A minibinder for a putative pre-16S rRNA nuclease

The binder covers a surface of the putative pre-16S rRNA nuclease from an Anaerolineaceae bacterium where helices meet a short strand and neighbouring loops, mixing nonpolar and charged side chains. No experimental measurements enter this account: all structures and binding effects are computed predictions.

Target sequence: MTDIKATGRKFLGVDHGDKRIGLALSDDTLRFARPLRIIEHVSREDDAKRVIDIAHIEACTDILVGVPYDSDGNVGPRARKVLRFVEMLKSLTTLQVDVWDESGSTMAFKNLSLQMGQSAKQRRKPSDDRVAALILQDYLDNHYLAKDKND

Starting binder, 77 residues: SKEKLKKQLKIMLDTAKYLEKVEPDLADDMYLGIYFFKSFVNKGLYQKAMDFFEFRMDFIHEQYPEALKRKKEKGLN

Structure prediction before any mutation:
Amino acid sequence: MTDIKATGRKFLGVDHGDKRIGLALSDDTLRFARPLRIIEHVSREDDAKRVIDIAHIEACTDILVGVPYDSDGNVGPRARKVLRFVEMLKSLTTLQVDVWDESGSTMAFKNLSLQMGQSAKQRRKPSDDRVAALILQDYLDNHYLAKDKND
Amino acid sequence: SKEKLKKQLKIMLDTAKYLEKVEPDLADDMYLGIYFFKSFVNKGLYQKAMDFFEFRMDFIHEQYPEALKRKKEKGLN
């Protein structure tokens, strides 16, 4: 039986894109993720500093960054760019920084968009914070749960 | 119960449709919530789905009054 002593951990989930950075937060029990906000990309270093500042403001202990590995599981150009951002984070903070494969969350977001009935115009609306929440929720479901079986 | 889960899902869907008209950003957030809720139900995690419903509805109810207040400050009805 894994104890639910959440131990004061709080995660900031990150979807780092070319134009925007999506952010999400875990709840106090590490059971649920929610969107937090979207910020604009500036530079690798500025992005990392602002993400760390937000993590501190939100009292996060951990930063989780989604990594877009290619379909073969390899580190392609997009994944390399994100991993450089991860290394920048690690160089600037003592917070725990981890990565998570976002491939499943990309498909989940596609399905979510179709279920919402979004038009082509609405697809231009930024969704990066929702993607970050999908990434973080997947991570929490795989790593930080008391038994969530049907009671 | 499965009946409670169906009622909770309907509440979330009705709330999202209403929010599309008055606060689209919160509507998008609610549709994400509906996705998570359905995912928990499909996995048989019924108590987690019910707990998630309470968590999400509390969050939306806290956020909606703030959004309405901002609309009044900008002179919007």

The binder meets the target mainly through its second and third helices. Every replacement is in the binder, and each step is built on and compared with the best design so far.

The first step, Phe59→Trp in the third helix, leaves predicted binding about the same. Both rings rest against target Arg34, and the larger one finds no new partner. Phe59 stays.

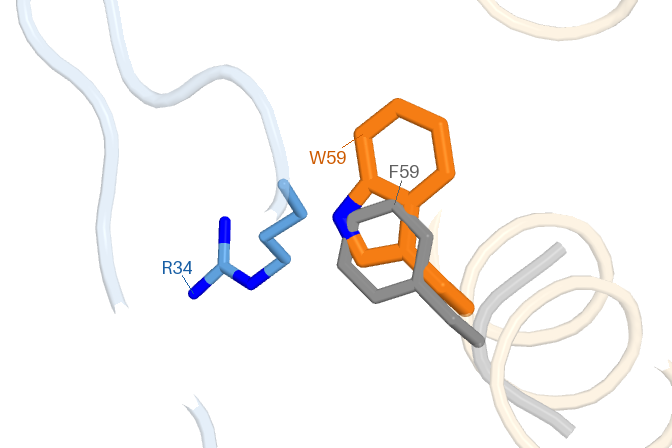
Phe59→Trp beside target Arg34, with the old side chain in gray, the new one in orange and target residues in blue. Throughout, dashed lines are the polar contacts of just the one model drawn; the description keeps to bonds found in a majority of the models.

With Pro24→Glu and Leu32→Lys in the second helix, predicted binding is far weaker, and the binder has no reliable placement. Pro24 has no steady target contact, whereas Leu32 sits among target Pro35, Leu112, Arg130 and Leu134. Burying a charge in this largely nonpolar site is the likelier cause, though the pair is not separated. Neither is kept.

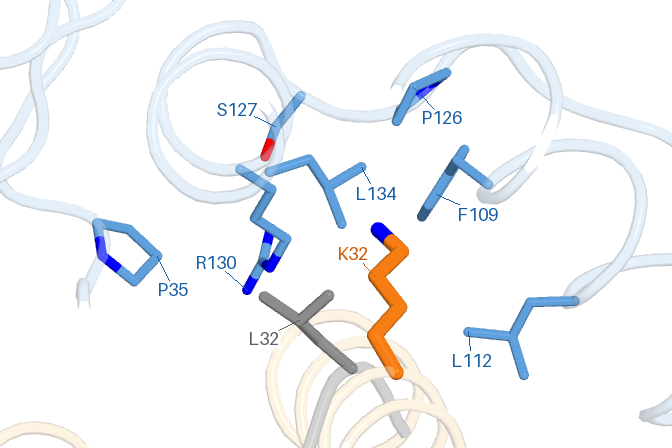
Leu32→Lys with target Pro35, Leu112, Arg130 and Leu134.

Tyr35→Phe, in the second helix, is predicted to be harmless but brings no gain. The ring still lies against target Ala108 and Leu134, although contact with Leu112 lapses. The hydroxyl appears dispensable, and Tyr35 stays.

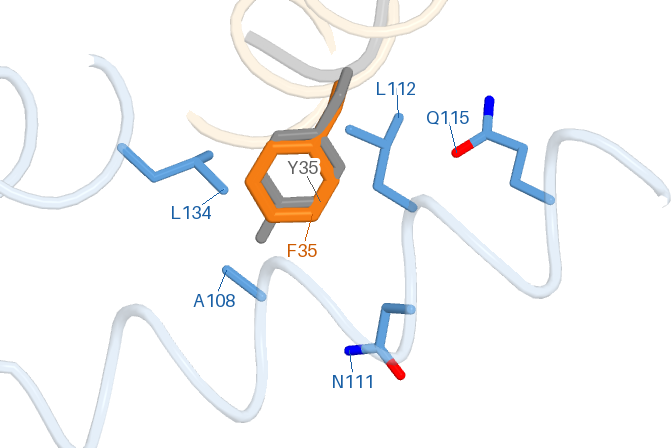
Tyr35→Phe with target Ala108, Leu112 and Leu134.

Phe55→Trp and Asp58→Lys, both in the third helix, make a much better predicted binder. Phe55 touches target Asp27 and Phe32, and the broader tryptophan keeps these while reaching the strand residues Ala33 and Arg34. Position 58 has no steady contact in either form. The added ring surface is the probable source of the gain, although an effect of the charge reversal cannot be excluded. Both are carried forward.

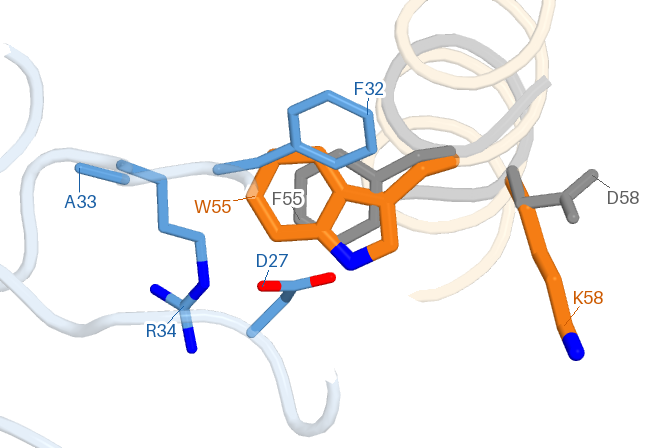
Phe55→Trp and Asp58→Lys with target Asp27, Phe32, Ala33 and Arg34.

After Tyr35→Gln, the modelled interface deteriorates sharply. Glutamine touches target Leu112 but gives up Ala108 and Leu134, and binder Asp25 loses its salt bridge to target Lys125. Since phenylalanine is tolerated here, this patch seems to need a nonpolar ring that a flexible amide cannot replace. Tyr35 is retained.

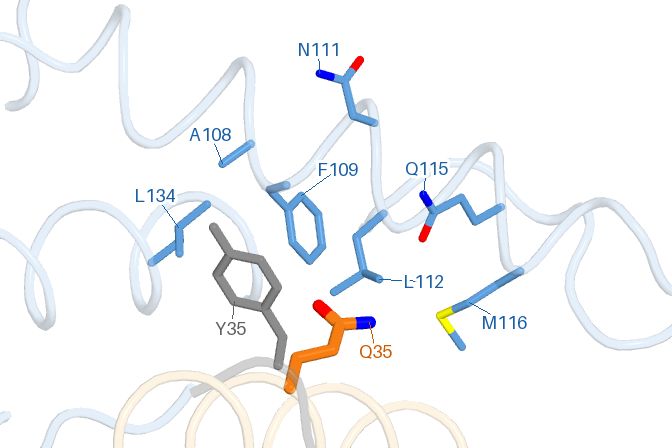
Tyr35→Gln with target Ala108, Leu112 and Leu134.

The design with Asp28→Glu and Phe40→Tyr in the second helix is expected to be a much weaker binder, and its position becomes uncertain. Asp28 lies against target Met116 and forms salt bridges with Arg123 and Arg130, while Phe40 meets target Phe32 and Gln137. A longer acid could misplace the charge, or the added hydroxyl could fit poorly. The step cannot distinguish these, and both are dropped.

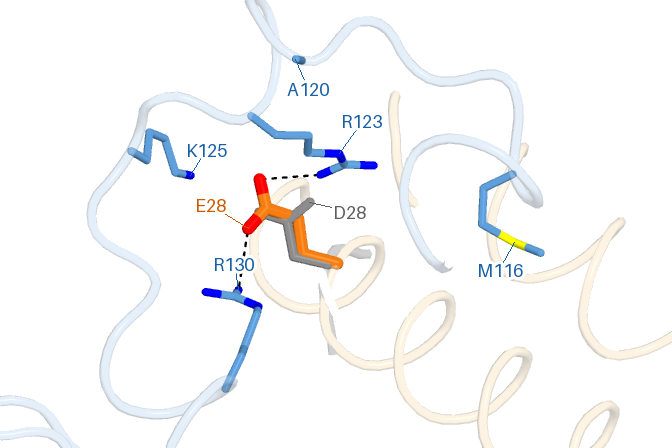
Asp28→Glu with target Met116, Arg123 and Arg130.

Leu45→Lys, in the loop between the two helices, makes no real difference to predicted binding. Leucine only grazes target Asn150, and lysine leans on Asp148 without forming a salt bridge. The position seems peripheral, and Leu45 stays.

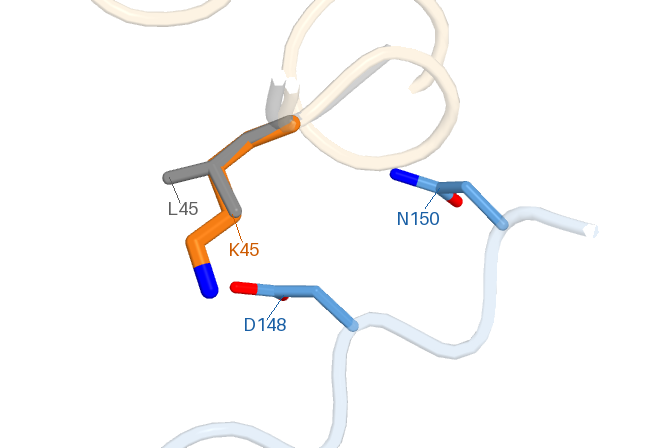
Leu45→Lys with target Asp148 and Asn150.

Asp28→Tyr gives a poorer predicted binder. The tyrosine reaches additional target residues, Phe109 and Leu112, and hydrogen-bonds to Ser113, but forfeits the salt bridges to Arg123 and Arg130. Although binder Asp29 now pairs with Arg130, the wider contact apparently does not make up for removing an acid from this basic patch. Asp28 remains.

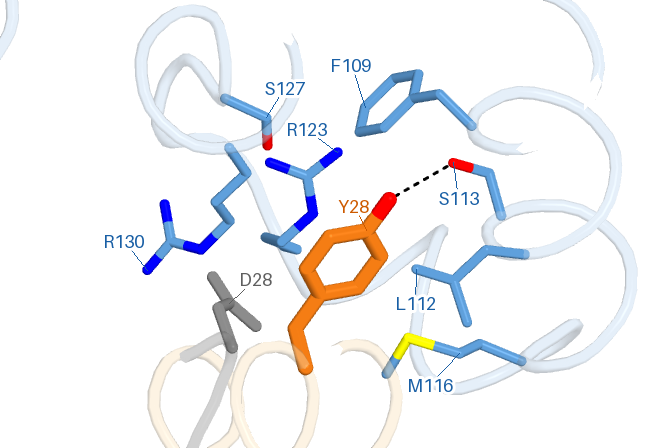
Asp28→Tyr with target Phe109, Leu112, Ser113, Arg123 and Arg130.

Phe36→Arg, in the second helix, is predicted to be very harmful, leaving no dependable binding arrangement. Phenylalanine lies along a target helix at Ala133, Leu134 and Gln137. Arginine probably suffers both from losing that flat nonpolar face and from bringing a charge to it. The replacement is discarded.

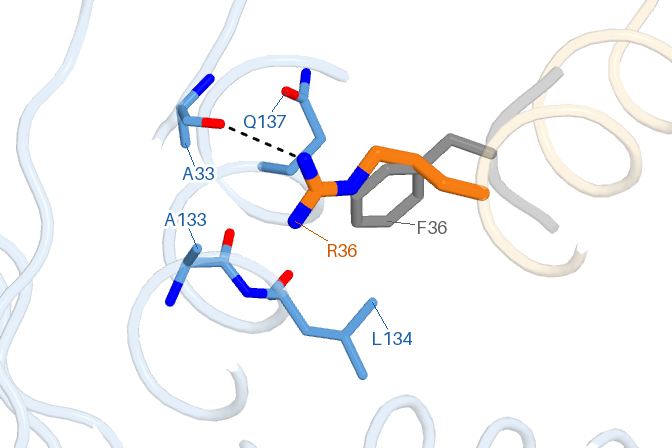
Phe36→Arg with target Ala133, Leu134 and Gln137.

Predicted binding is also far weaker with Lys38→Leu and Phe40→Leu in the second helix. Position 38 trades a glancing contact with target Gln115 for packing against Leu112, but Leu40 only brushes target Phe32 and Leu145 and loses Gln137. The binder shifts, and its Asp25 parts from target Lys125. Loss of the ring at position 40 may be responsible, though either replacement could contribute. Neither is kept.

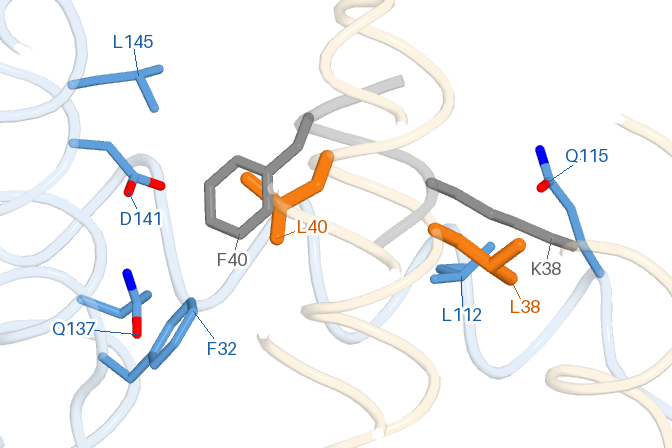
Lys38→Leu and Phe40→Leu with target Phe32, Leu112, Gln115, Gln137 and Leu145.

Combining Tyr31→Phe, in the same helix, with Phe40→Leu yields a much poorer predicted binder that has no well-defined placement. Tyr31 ordinarily rests on target Met116, which phenylalanine should also be able to do. Suspicion therefore falls on Leu40, shared with the previous step but never tested alone. Both are dropped.

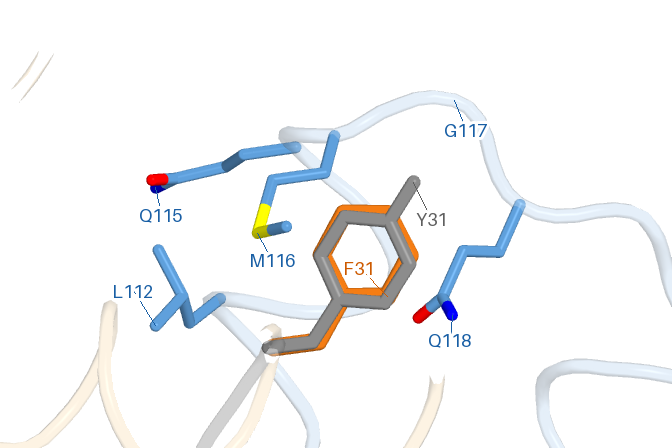
Tyr31→Phe with target Leu112, Gln115 and Met116.

The modelled interface deteriorates with Glu20→Ile in the first helix and Phe36→Leu. The faint contacts of Glu20 with target Gly117, Ser119 and Arg123 disappear. Leu36 loses target Ala133 and only skims Leu134 and Gln137. Together with the arginine result, this suggests that position 36 needs a ring's breadth as well as nonpolar character, though Ile20 may share the blame. Neither is adopted.

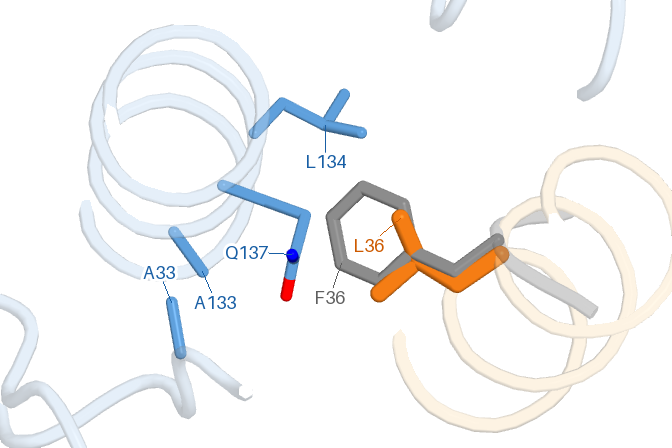
Phe36→Leu with target Ala133, Leu134 and Gln137.

Asp25→Ala and Asp29→Gly, in the second helix, are together predicted to be harmful. Alanine cannot keep the salt bridge to target Lys125, and glycine loses a slight contact with target Pro35. Binder Asp28 also leaves target Met116. Lost polar contact and a helix loosened by glycine are both plausible causes. The aspartates stay.

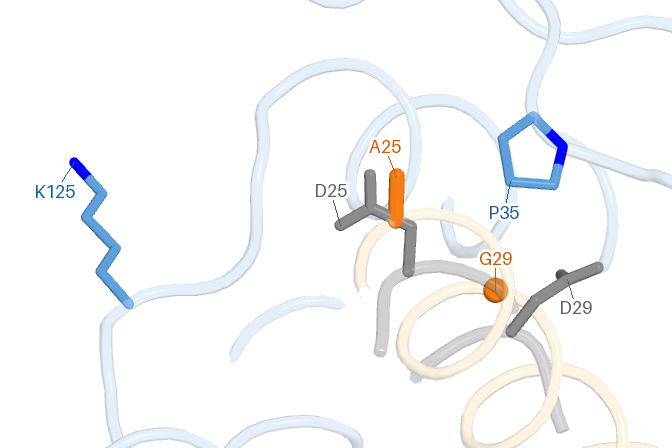
Asp25→Ala and Asp29→Gly with target Pro35 and Lys125.

Predicted binding is essentially unchanged by Tyr31→Ile. Isoleucine keeps target Met116 and adds Phe109, which binder Leu32 and Tyr35 now also touch. Binder Asp29 gains a salt bridge to target Arg130 while Asp25 loses its bridge to Lys125, so gains and losses may cancel. Position 31 appears not to need a ring, but the replacement is not carried forward.

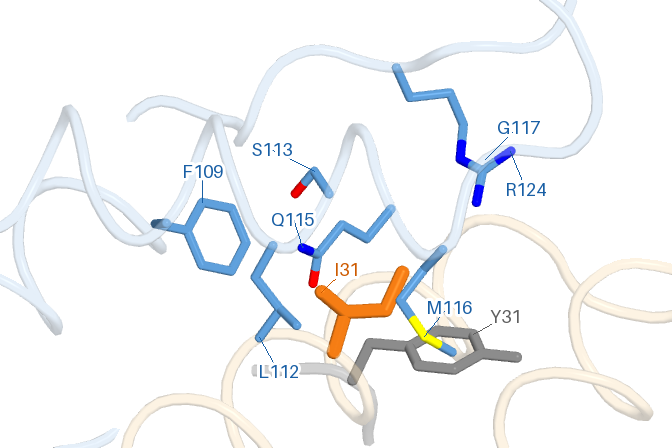
Tyr31→Ile with target Phe109 and Met116.

With Asp25→Asn and Tyr31→Arg, the design is expected to be a stronger binder. Asparagine exchanges the salt bridge with target Lys125 for a hydrogen bond to its backbone and also touches Arg124. Binder Arg31 still rests on target Met116, though it brings a like charge near Arg124, which now forms salt bridges with binder Glu20 and Asp28. This rearranged polar network may explain the gain, which cannot be assigned to either replacement alone. Both enter the best design so far.

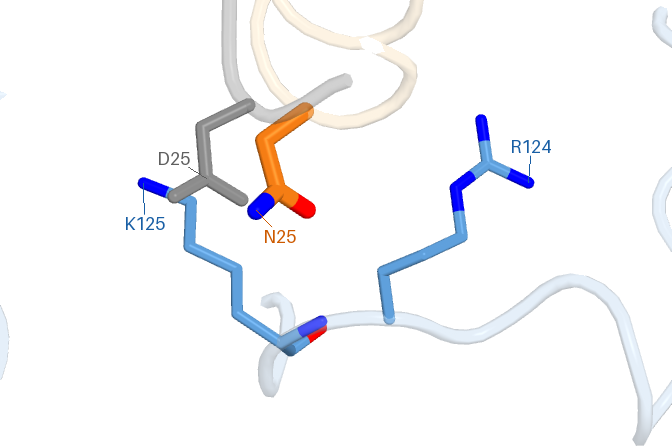
Asp25→Asn with target Arg124 and Lys125.

Arg56→Tyr, in the third helix, improves the modelled interface greatly. The arginine makes only marginal contact with target Arg34 and Pro35, whereas tyrosine packs against both, and binder Phe59 now reaches Pro35 too. Covering the strand with a ring while removing a positive charge near Arg34 probably outweighs a new, unfavorable approach of binder Asp29 to target Asp129. The replacement is kept.

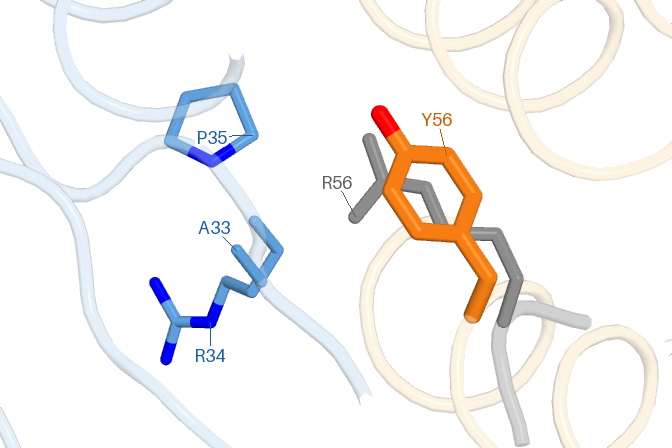
Arg56→Tyr with target Ala33, Arg34 and Pro35.

This last design is the best overall. It carries Asp25→Asn, Tyr31→Arg, Phe55→Trp, Arg56→Tyr and Asp58→Lys, and is a far better predicted binder than the start, with a confidently modelled interface.

Final binder: SKEKLKKQLKIMLDTAKYLEKVEPNLADDMRLGIYFFKSFVNKGLYQKAMDFFEWYMKFIHEQYPEALKRKKEKGLN

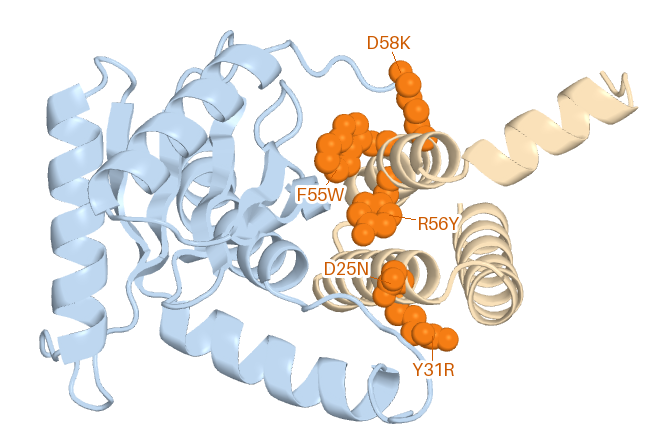
The final complex, with the target in pale blue, the binder in pale orange and side chains that differ from the start as orange spheres.

For this target, the predictions favor aromatic cover over the loop and strand from Phe32 to Pro35, supplied by binder Trp55 and Tyr56 with Phe52 and Phe59 alongside. Enlarging position 59 adds nothing. The target's helical patch around Ala108, Leu112 and Leu134 favors nonpolar binder Leu32, tyrosine or phenylalanine at 35, and Phe36. Binder Phe40, against target Phe32 and Gln137, also seems worth keeping, although the evidence for positions 32 and 40 comes only from paired replacements.

Around this core, the models favor binder Asp28 facing target Arg130 and a polar side chain at 25 that can engage target Lys125. Binder Lys43 and Lys48 pair with target Asp141, and binder Asp51 with target Arg31, though these bridges are untested. Binder positions 31 and 45 appear more tolerant. The predictions argue against charged or amide side chains in the nonpolar core, against shrinking its rings to leucine, and against trading the acid at 28 for bulk.